An antibody Fv against a deazaflavin-dependent oxidoreductase

We began with an antibody Fv that sat across the loops, strands and helices of a nitroreductase family deazaflavin-dependent oxidoreductase from Nocardioides sp. Every structure, and every judgment that binding rose, fell or held, was computed rather than measured.

The target was: MGTDSVCYLTTTGRRSGRPHRIEIWFLERGDAVYLFSGGGERSDWVRNLQREPHVDLELPGRPSQRYSASVVKDADDGLRREMDVKYYATDPGEHITEWARDSTVVRLTPLA

The starting design was: VH: EVQLVQSGAEVKKPGESLKISCKGSGYTSTSYYMHWVRQAPGQRLEWMGSIETEDEEAAYNQKFKDRFVFSLDTSVSTAYLQISSLKAEDTAVYYCAREHLEALSYWGQGTTVTVSS VL: DIQMTQSPSSVSASVGDRVTITCSASQGENYVLNWYQQKPGKAPKLLIYHNGRLASGVPSRFSGSGSGTDFTLTISSLQPEDFATYYCQYHSYDTYTFGGGTKLEIK

Modelled complex:
């Protein structure tokens, strides 16, 4: 299955105001999109969106759209397991990888 | 394809300065971390630090804060490592590496620096 | 600062052997552990990221596992091209730490 799909997230640089466009893993759940940060709240993109929560997201094969981003404090184990299943090379069974358990989770909800 | 091409080998004397370039191509992202990694002869890899390419925000391993400066020229997609006041112990191979999905996914070929009197 | 202890420092093995290399972190908060292969005179190459995902083009005889502070790289059936030095690398927040390396040599 090789590398699965990534999305492109564009945040506003908290120092420059310039767009920061990155490739990142994602999980869709309903209309929401979830992103995981192993760097936690110290990562560039998380720090950017905590200052300016309006972001652009380009999902595979779809045009870029505006989203509102927020850090999720209590993401459920089901969500974390879905992310592991999507991207982890082997089935973790009932366990959640330390990456998925410990990552900061960001929820993106569509605007307009 | 993603490629990182570094400038050629340097032979220097103590007290001199040098600037290593790392030119990148093949990216679709405009914001990423470029990392610098040192490997002295026969030694382990040492992480020196990183720089974020849009805001040029650098983070240095404490060991490398004094004489080592990371910089960028985004108009030519090039990162730089500048080393001042060279010492014999700076003899090493210096790698640039681009972070992707929380790993150092792409590496330059390395720049061999020899500092001898 | 997090220290990475990698063992063994060297191993001598034959083609077809199963080889296991371990990496231990001094602290129990590992967000991402990666593995790299380096051949003499060459840049390192990413093998495994996020503890167990194979990088693009890496053969399935390579696998990574582990949790907490203890991590393992396994080569299930050693091939001639696998003789190299292997480094683990821990990524926590904005800092990176490499293990001391394991030199894998032909017996």
């Amino acid at each position: 299955m090789g590398t699965d799909s990534v999305c492109y997230l564009t945040t506003t640089g908290r120092r420059s105001g310039r767009p920061h466009r990155i490739e990142i893993w994602f999980l869709e759940r309903g209309d929401a999109v979830y992103l995981f940060s192993g760097g936690g709240e110290r990562s560039d993109w998380v720090r950017n969106l905590q200052r300016e929560p309006h972001v652009d997201l380009e999902l595979p094969g779809r045009p870029s759209q505006r989203y509102s981003a927020s850090v999720v404090k209590d993401a459920d184990d089901g969500l974390r397991r879905e992310m592991d299943v999507k991207y982890y090379a082997t089935d973790p069974g009932e366990h959640i990888t330390e990456w998925a358990r410990d990552s900061t989770v960001v929820r993106l909800t569509p605007l307009a | 394809e993603v490629q990182l091409v570094q400038s050629g080998a340097e032979v220097k004397k103590p007290g001199e300065s040098l600037k290593i370039s790392c030119k990148g191509s093949g990216y679709t992202s405009t914001s990423y971390y470029m990392h610098w990694v040192r490997q002295a002869p026969g030694q382990r890899l040492e992480w020196m630090g990183s720089i974020e390419t849009e805001d040029e925000e650098a983070a240095y391993n404490q060991k490398f804060k004094d004489r080592f400066v990371f910089s960028l020229d985004t108009s030519v997609s090039t990162a730089y490592l500048q080393i001042s006041s060279l010492k014999a112990e700076d003899t090493a191979v210096y790698y640039c590496a681009r972070e992707h999905l929380e790993a150092l996914s792409y590496w330059g070929q390395g720049t061999t620096v020899t500092v001898s009197s | 600062d997090i220290q990475m202890t990698q063992s063994p420092s060297s191993v001598s093995a034959s083609v077809g052997d199963r080889v296991t290399i371990t990496c231990s972190a001094s602290q129990g908060e590992n967000y991402v552990l990666n593995w790299y292969q380096q051949k003499p005179g060459k840049a390192p190459k990413l093998l495994i990221y996020h503890n167990g995902r194979l990088a693009s083009g890496v053969p399935s005889r390579f696998s990574g596992s582990g949790s907490g502070t203890d991590f393992t790289l396994t080569i299930s059936s050693l091939q001639p091209e696998d003789f190299a030095t292997y480094y683990c690398q821990y990524h926590s927040y904005d800092t990176y730490t490499f293990g001391g390396g394991t030199k894998l040599e032909i017996k």

Numbering runs sequentially along each chain. Binder residues carry VH or VL, and all others are the target's. At the start, VH Asp55 and VH Glu57 faced a basic patch around Arg14 and Arg47. The first VH loop ran along the strand bearing Arg21 and Glu23, while the second VL loop leaned on Trp25, Tyr87 and Trp99. Each mutant was compared with the template, the best design so far, and its mutations were kept only if it did better.

The first mutant changed VH serine 31 to arginine, glutamate 54 to glutamine and aspartate 55 to phenylalanine. Predicted binding fell sharply. All three original residues had touched His20, and without a reliable new pose, blame could not be assigned.

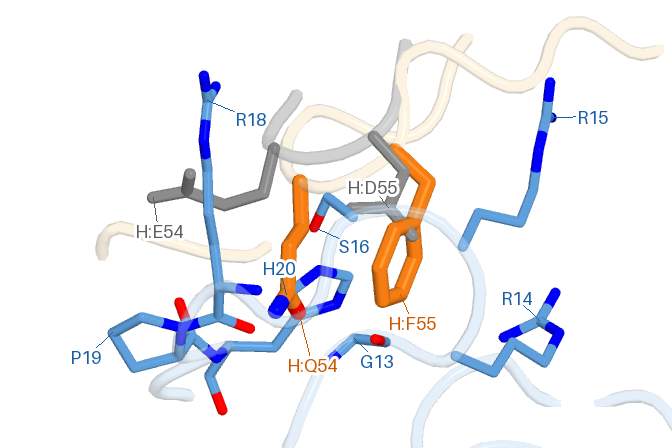
VH aspartate 55 to phenylalanine and glutamate 54 to glutamine are overlaid on the template pose near Arg15 and His20, with old side chains gray, new ones orange and target residues blue. In every panel, a dashed line is a polar contact in that particular model; the text goes by what most predictions agree on, which may be fewer bonds.

VH threonine 30 to aspartate and aspartate 55 to tryptophan, with VL asparagine 30 to leucine, yielded a far looser predicted binder. No trustworthy pose emerged, though tryptophan probably could not reproduce VH Asp55's hydrogen bonds to Arg15, Ser16 and His20.

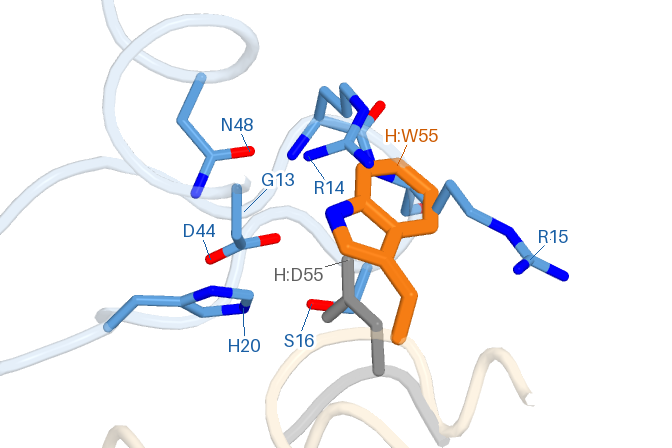
VH aspartate 55 to tryptophan is overlaid on the template pose near Arg15 and Ser16.

For VH serine 29 to arginine, with VL asparagine 51 to tryptophan and aspartate 94 to glutamate, the computed verdict was strongly destabilizing for binding. VH Ser29 had hydrogen-bonded to Glu23's backbone, but the new arrangement was too uncertain to interpret.

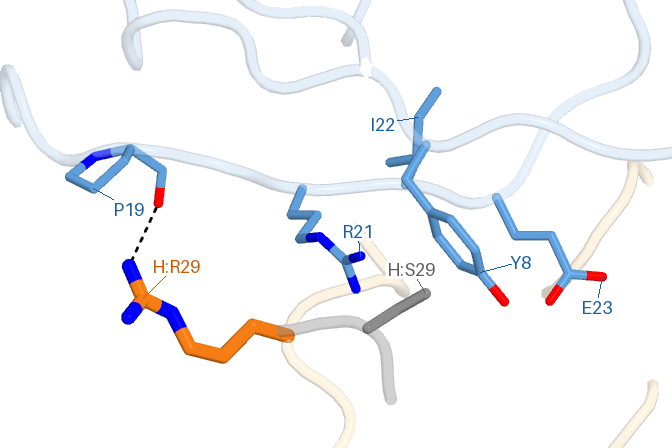
VH serine 29 to arginine appears beside Tyr8 and Glu23.

Next came VL glycine 52 to leucine, arginine 53 to histidine and aspartate 94 to tryptophan. The prediction, in short, was better binding, and this became the template. VL Leu52 and VL Trp94 turned glancing contacts into packing against Tyr88 and Arg42 respectively, while VL His53 retained Trp25 and Tyr87 and added Met1. Covering more nonpolar surface plausibly helped, although the whole pose also shifted.

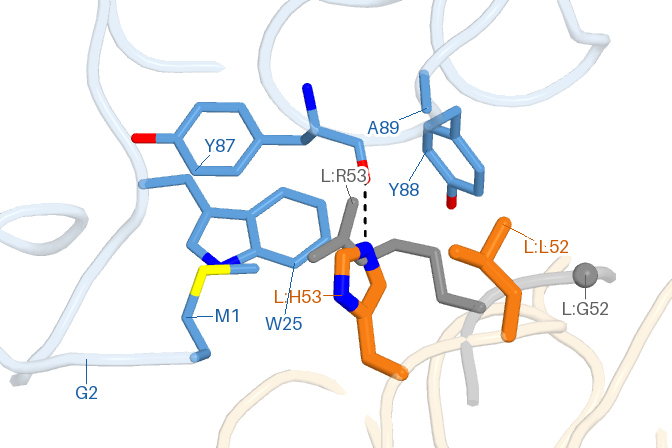
VL arginine 53 to histidine and glycine 52 to leucine appear beside Trp25, Tyr87 and Tyr88.

With VH tyrosine 32 to histidine and leucine 101 to methionine, plus VL tyrosine 93 to lysine, the modelled Fv appeared to bind more tightly and became the template. Flexible VH Met101 settled against Glu23 and Trp25, which leucine had only grazed. That may have outweighed VH His32 losing Ile22 and VL Lys93 merely brushing Gly39.

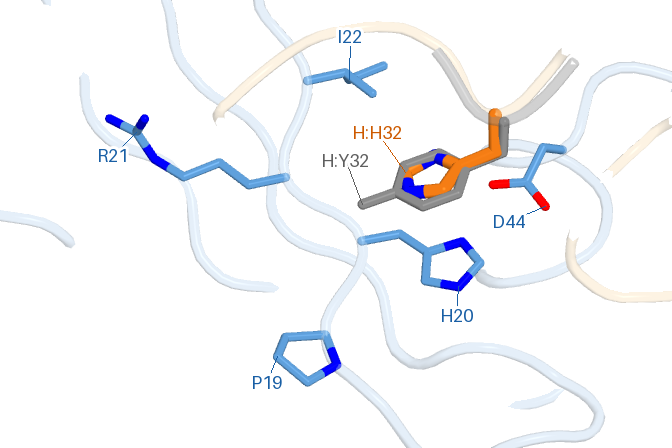
VH tyrosine 32 to histidine appears beside His20 and Asp44.

For VL asparagine 30 to serine, leucine 52 to asparagine and tryptophan 94 to threonine, predicted binding was essentially unchanged, so the template stayed. A hydrogen bond to Gly38 vanished and packing against Tyr88 and Arg42 faded, leaving the tolerance unexplained.

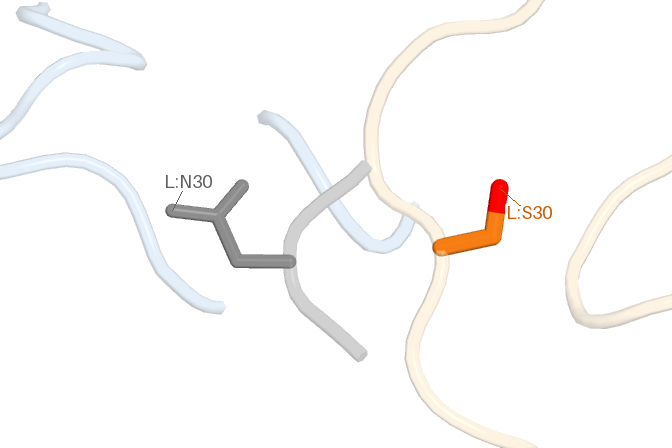
VL asparagine 30 to serine is shown with the template overlaid on the new pose.

VH serine 31 to threonine, glutamate 52 to glutamine and glutamate 56 to valine yielded a looser predicted binder. VH Glu52's salt bridges with Arg14 and Arg47 gave way to a hydrogen bond to Arg14, suggesting that a neutral amide suited this basic patch less well.

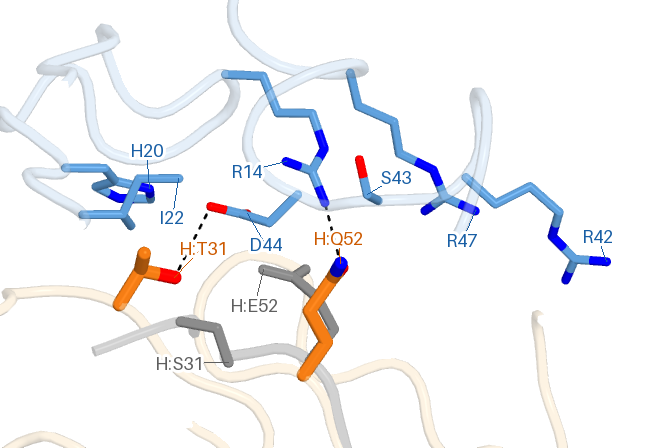
VH glutamate 52 to glutamine and serine 31 to threonine appear beside Arg14, His20 and Arg47.

For VH tyrosine 33 to tryptophan, with VL tyrosine 31 to phenylalanine and tyrosine 49 to arginine, the computed verdict was neutral. VL Arg49 gained a salt bridge with Asp4, perhaps offsetting the loss of VH Tyr33's hydrogen bond to Arg42.

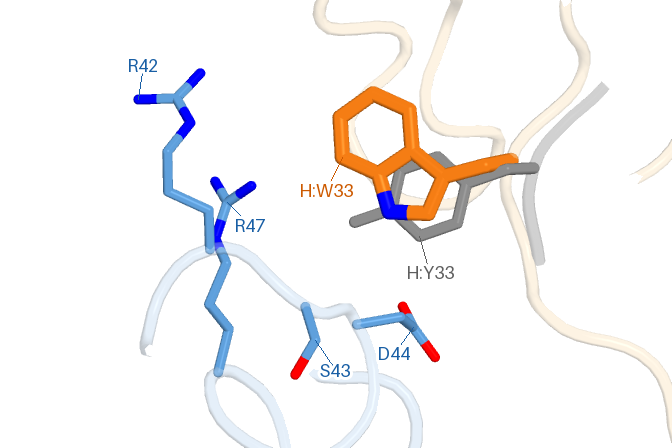
VH tyrosine 33 to tryptophan appears beside Arg42 and Asp44.

Then came VH tyrosine 33 to serine and aspartate 55 to tyrosine, with VL tyrosine 31 to phenylalanine. Put briefly, much worse binding was expected. In this template VH Asp55 formed salt bridges with Arg14 and Arg47. Its replacement only rested against Arg14 and Arg15, probably a poor exchange for charge pairing.

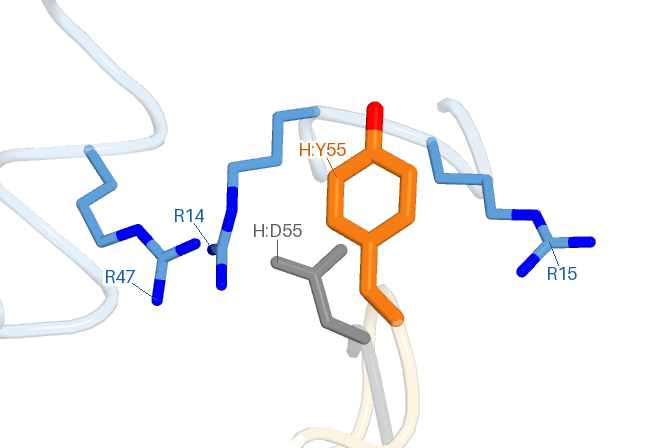
VH aspartate 55 to tyrosine appears beside Arg14, Arg15 and Arg47.

With VH glutamate 102 to threonine, plus VL glutamate 29 to phenylalanine and tryptophan 94 to glutamate, the modelled Fv appeared to bind less tightly. The shorter VH Thr102 lost the hydrogen bond to Gly38's backbone, and a new salt bridge from VL Glu94 to Arg42 apparently did not compensate.

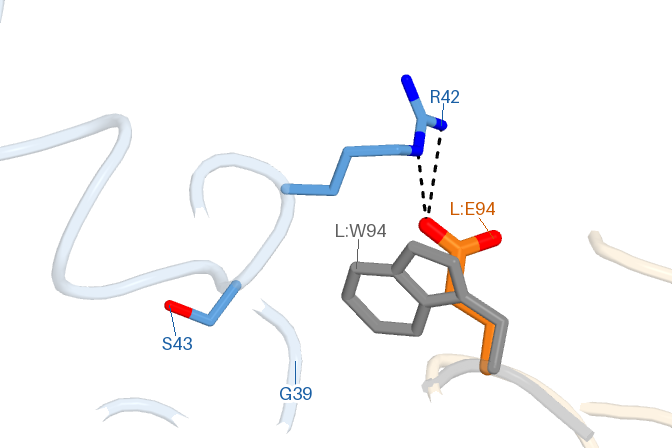
VL tryptophan 94 to glutamate appears beside Arg42.

For VH serine 29 to proline, with VL glutamate 29 to aspartate and tyrosine 31 to aspartate, predicted binding decreased. Proline kept the backbone bond to Glu23 but lost serine's packing. VL Asp31 gained contact with Glu98, though bringing acids together may have carried a cost.

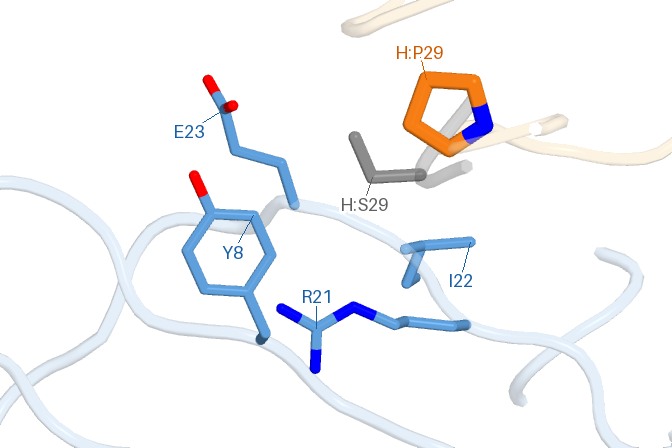
VH serine 29 to proline appears beside Tyr8, Ile22 and Glu23.

VH glutamate 54 to threonine, with VL glutamate 29 to arginine and histidine 53 to tyrosine, yielded a far looser predicted binder. VH Glu54 had hydrogen-bonded to the backbone of Arg14, Arg15 and Ser16, a natural role for a carboxylate. Threonine only lay against Arg18 and His20. Since VL Tyr53 preserved histidine's contacts, that lost network seemed the likelier cause.

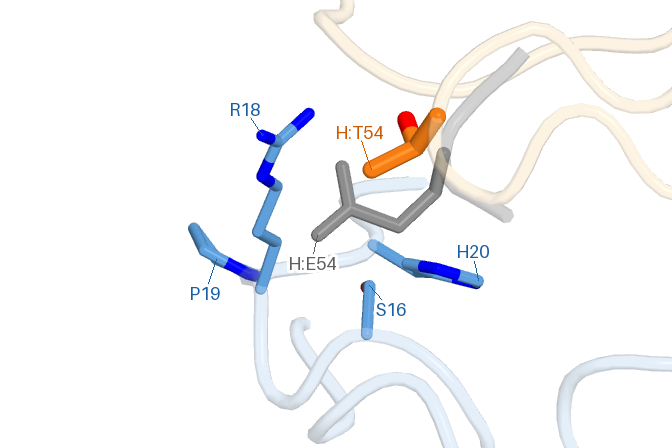
VH glutamate 54 to threonine appears near Arg18 and His20, with the template overlaid on the new pose.

For VH aspartate 55 to asparagine, with VL histidine 50 to valine and asparagine 51 to methionine, the computed verdict was strongly destabilizing for binding. No dependable pose remained. The mutations removed both a salt-bridging charge and the ring that touched Trp25, Tyr88 and Trp99, and either could have mattered.

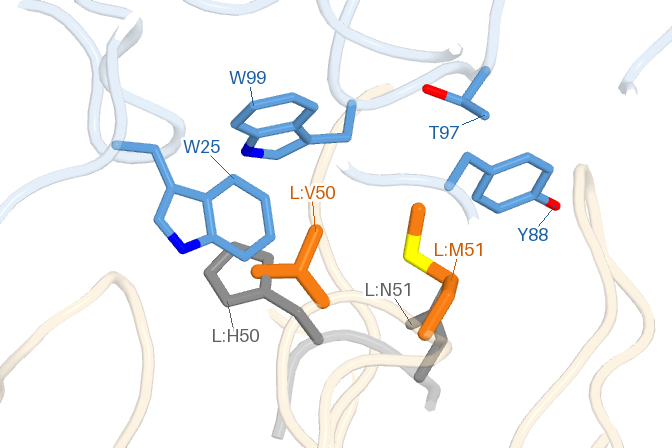
VL histidine 50 to valine and asparagine 51 to methionine appear beside Trp25, Tyr88 and Trp99.

Another mutant combined VH serine 29 to glycine and glutamate 54 to tryptophan with VL valine 32 to phenylalanine. In short, much worse binding was predicted. Its placement was unresolved, but a bulky indole presumably could not replace VH Glu54's hydrogen bonds.

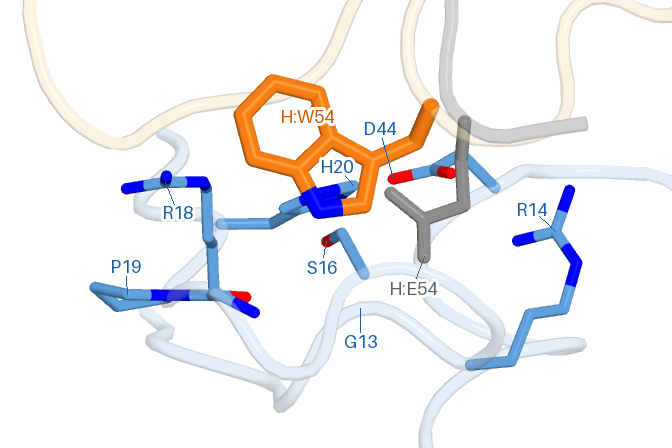
VH glutamate 54 to tryptophan is overlaid on the template pose near Arg14, Ser16 and His20.

With VH tyrosine 33 to asparagine and aspartate 55 to tryptophan, plus VL glutamate 29 to arginine, the modelled Fv appeared to bind less tightly. Aromatic packing again replaced the salt bridges to Arg14 and Arg47, and the hydrogen bond to Arg42 went too.

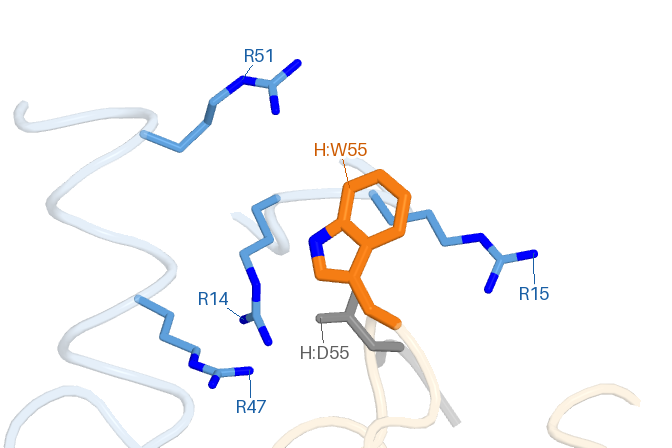
VH aspartate 55 to tryptophan appears beside Arg14, Arg15 and Arg47.

For VH serine 31 to glycine, glutamate 52 to phenylalanine and aspartate 55 to glycine, predicted binding dropped steeply. VH Phe52 lay against His20 and Asp44, and the VH Gly55 backbone bonded to Arg15, apparently too little to replace both acids' salt bridges.

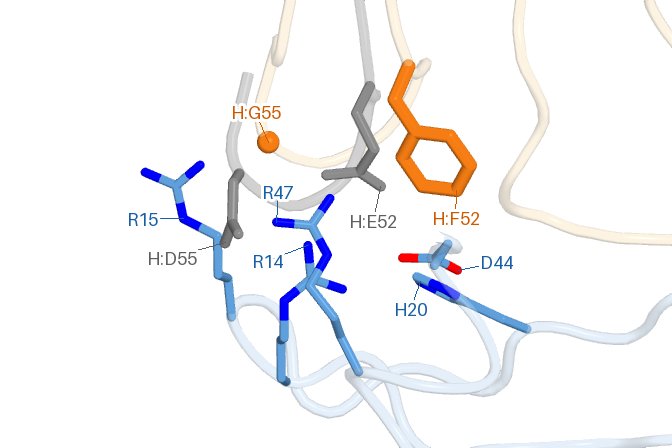
VH glutamate 52 to phenylalanine and aspartate 55 to glycine appear beside Arg14, His20 and Arg47.

VH serine 29 to phenylalanine and tyrosine 33 to arginine, with VL tryptophan 94 to threonine, yielded a tighter predicted binder, which became the template. The new side chains did not explain this: VH Phe29 and VL Thr94 made no lasting contact, and VH Arg33 only grazed Arg42 and Ser43. The benefit may have been indirect, as VH Thr30 and VH Ser31 engaged His20 and VH Glu102 settled against Gly38.

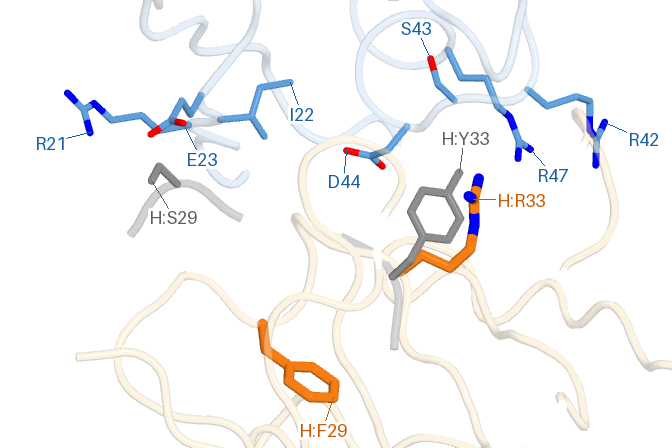
VH tyrosine 33 to arginine and serine 29 to phenylalanine appear with Glu23, Arg42 and Asp44.

For VH serine 31 to histidine, histidine 100 to tyrosine and methionine 101 to lysine, the computed verdict was strongly destabilizing for binding. All three positions kept their partners, so the contacts explained little. Possible costs were the charge placed against Trp25 and the loss of VH Thr30's bond to His20.

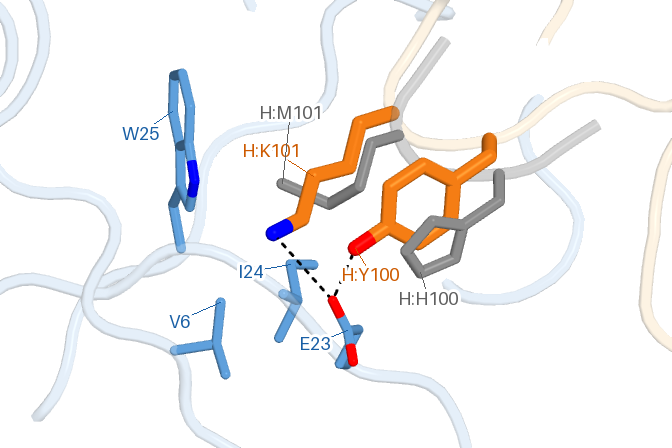
VH methionine 101 to lysine and histidine 100 to tyrosine appear beside Glu23 and Trp25.

The best design therefore carried VH Phe29, His32, Arg33 and Met101, with VL Leu52, His53, Lys93 and Thr94. It was predicted to bind far better than the start, through a confidently modelled interface.

Its sequence was: VH: EVQLVQSGAEVKKPGESLKISCKGSGYTFTSHRMHWVRQAPGQRLEWMGSIETEDEEAAYNQKFKDRFVFSLDTSVSTAYLQISSLKAEDTAVYYCAREHMEALSYWGQGTTVTVSS VL: DIQMTQSPSSVSASVGDRVTITCSASQGENYVLNWYQQKPGKAPKLLIYHNLHLASGVPSRFSGSGSGTDFTLTISSLQPEDFATYYCQYHSKTTYTFGGGTKLEIK

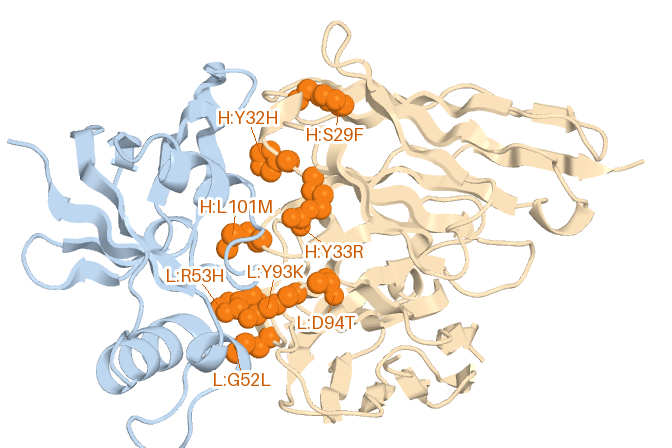
The final complex shows the target in pale blue, the binder in pale orange and the mutated side chains as orange spheres.

So what did this target want? The predictions favored acids facing its basic patch: VH Glu54 bonding to the backbone from Arg14 to Ser16, VH Asp55 pairing with Arg14 and Arg47, and VH Glu57 with Arg42 and Arg47. Every mutant that replaced VH Glu52, Glu54 or Asp55 fared worse, though always alongside other mutations.

On the aromatic face, the predictions favored rings and nonpolar side chains, with VL His50, VL His53 and VH Met101 against Trp25 and VL Leu52 against Tyr88. Nearby, VH Glu102 supplied hydrogen bonds to Gly38 and Trp99. VH positions 29 and 33 and VL position 94 could give up their direct contacts. The changes to avoid, by these predictions, were trading the VH acids for neutral or bulky residues and, more tentatively, removing VL His50 or setting lysine against Trp25.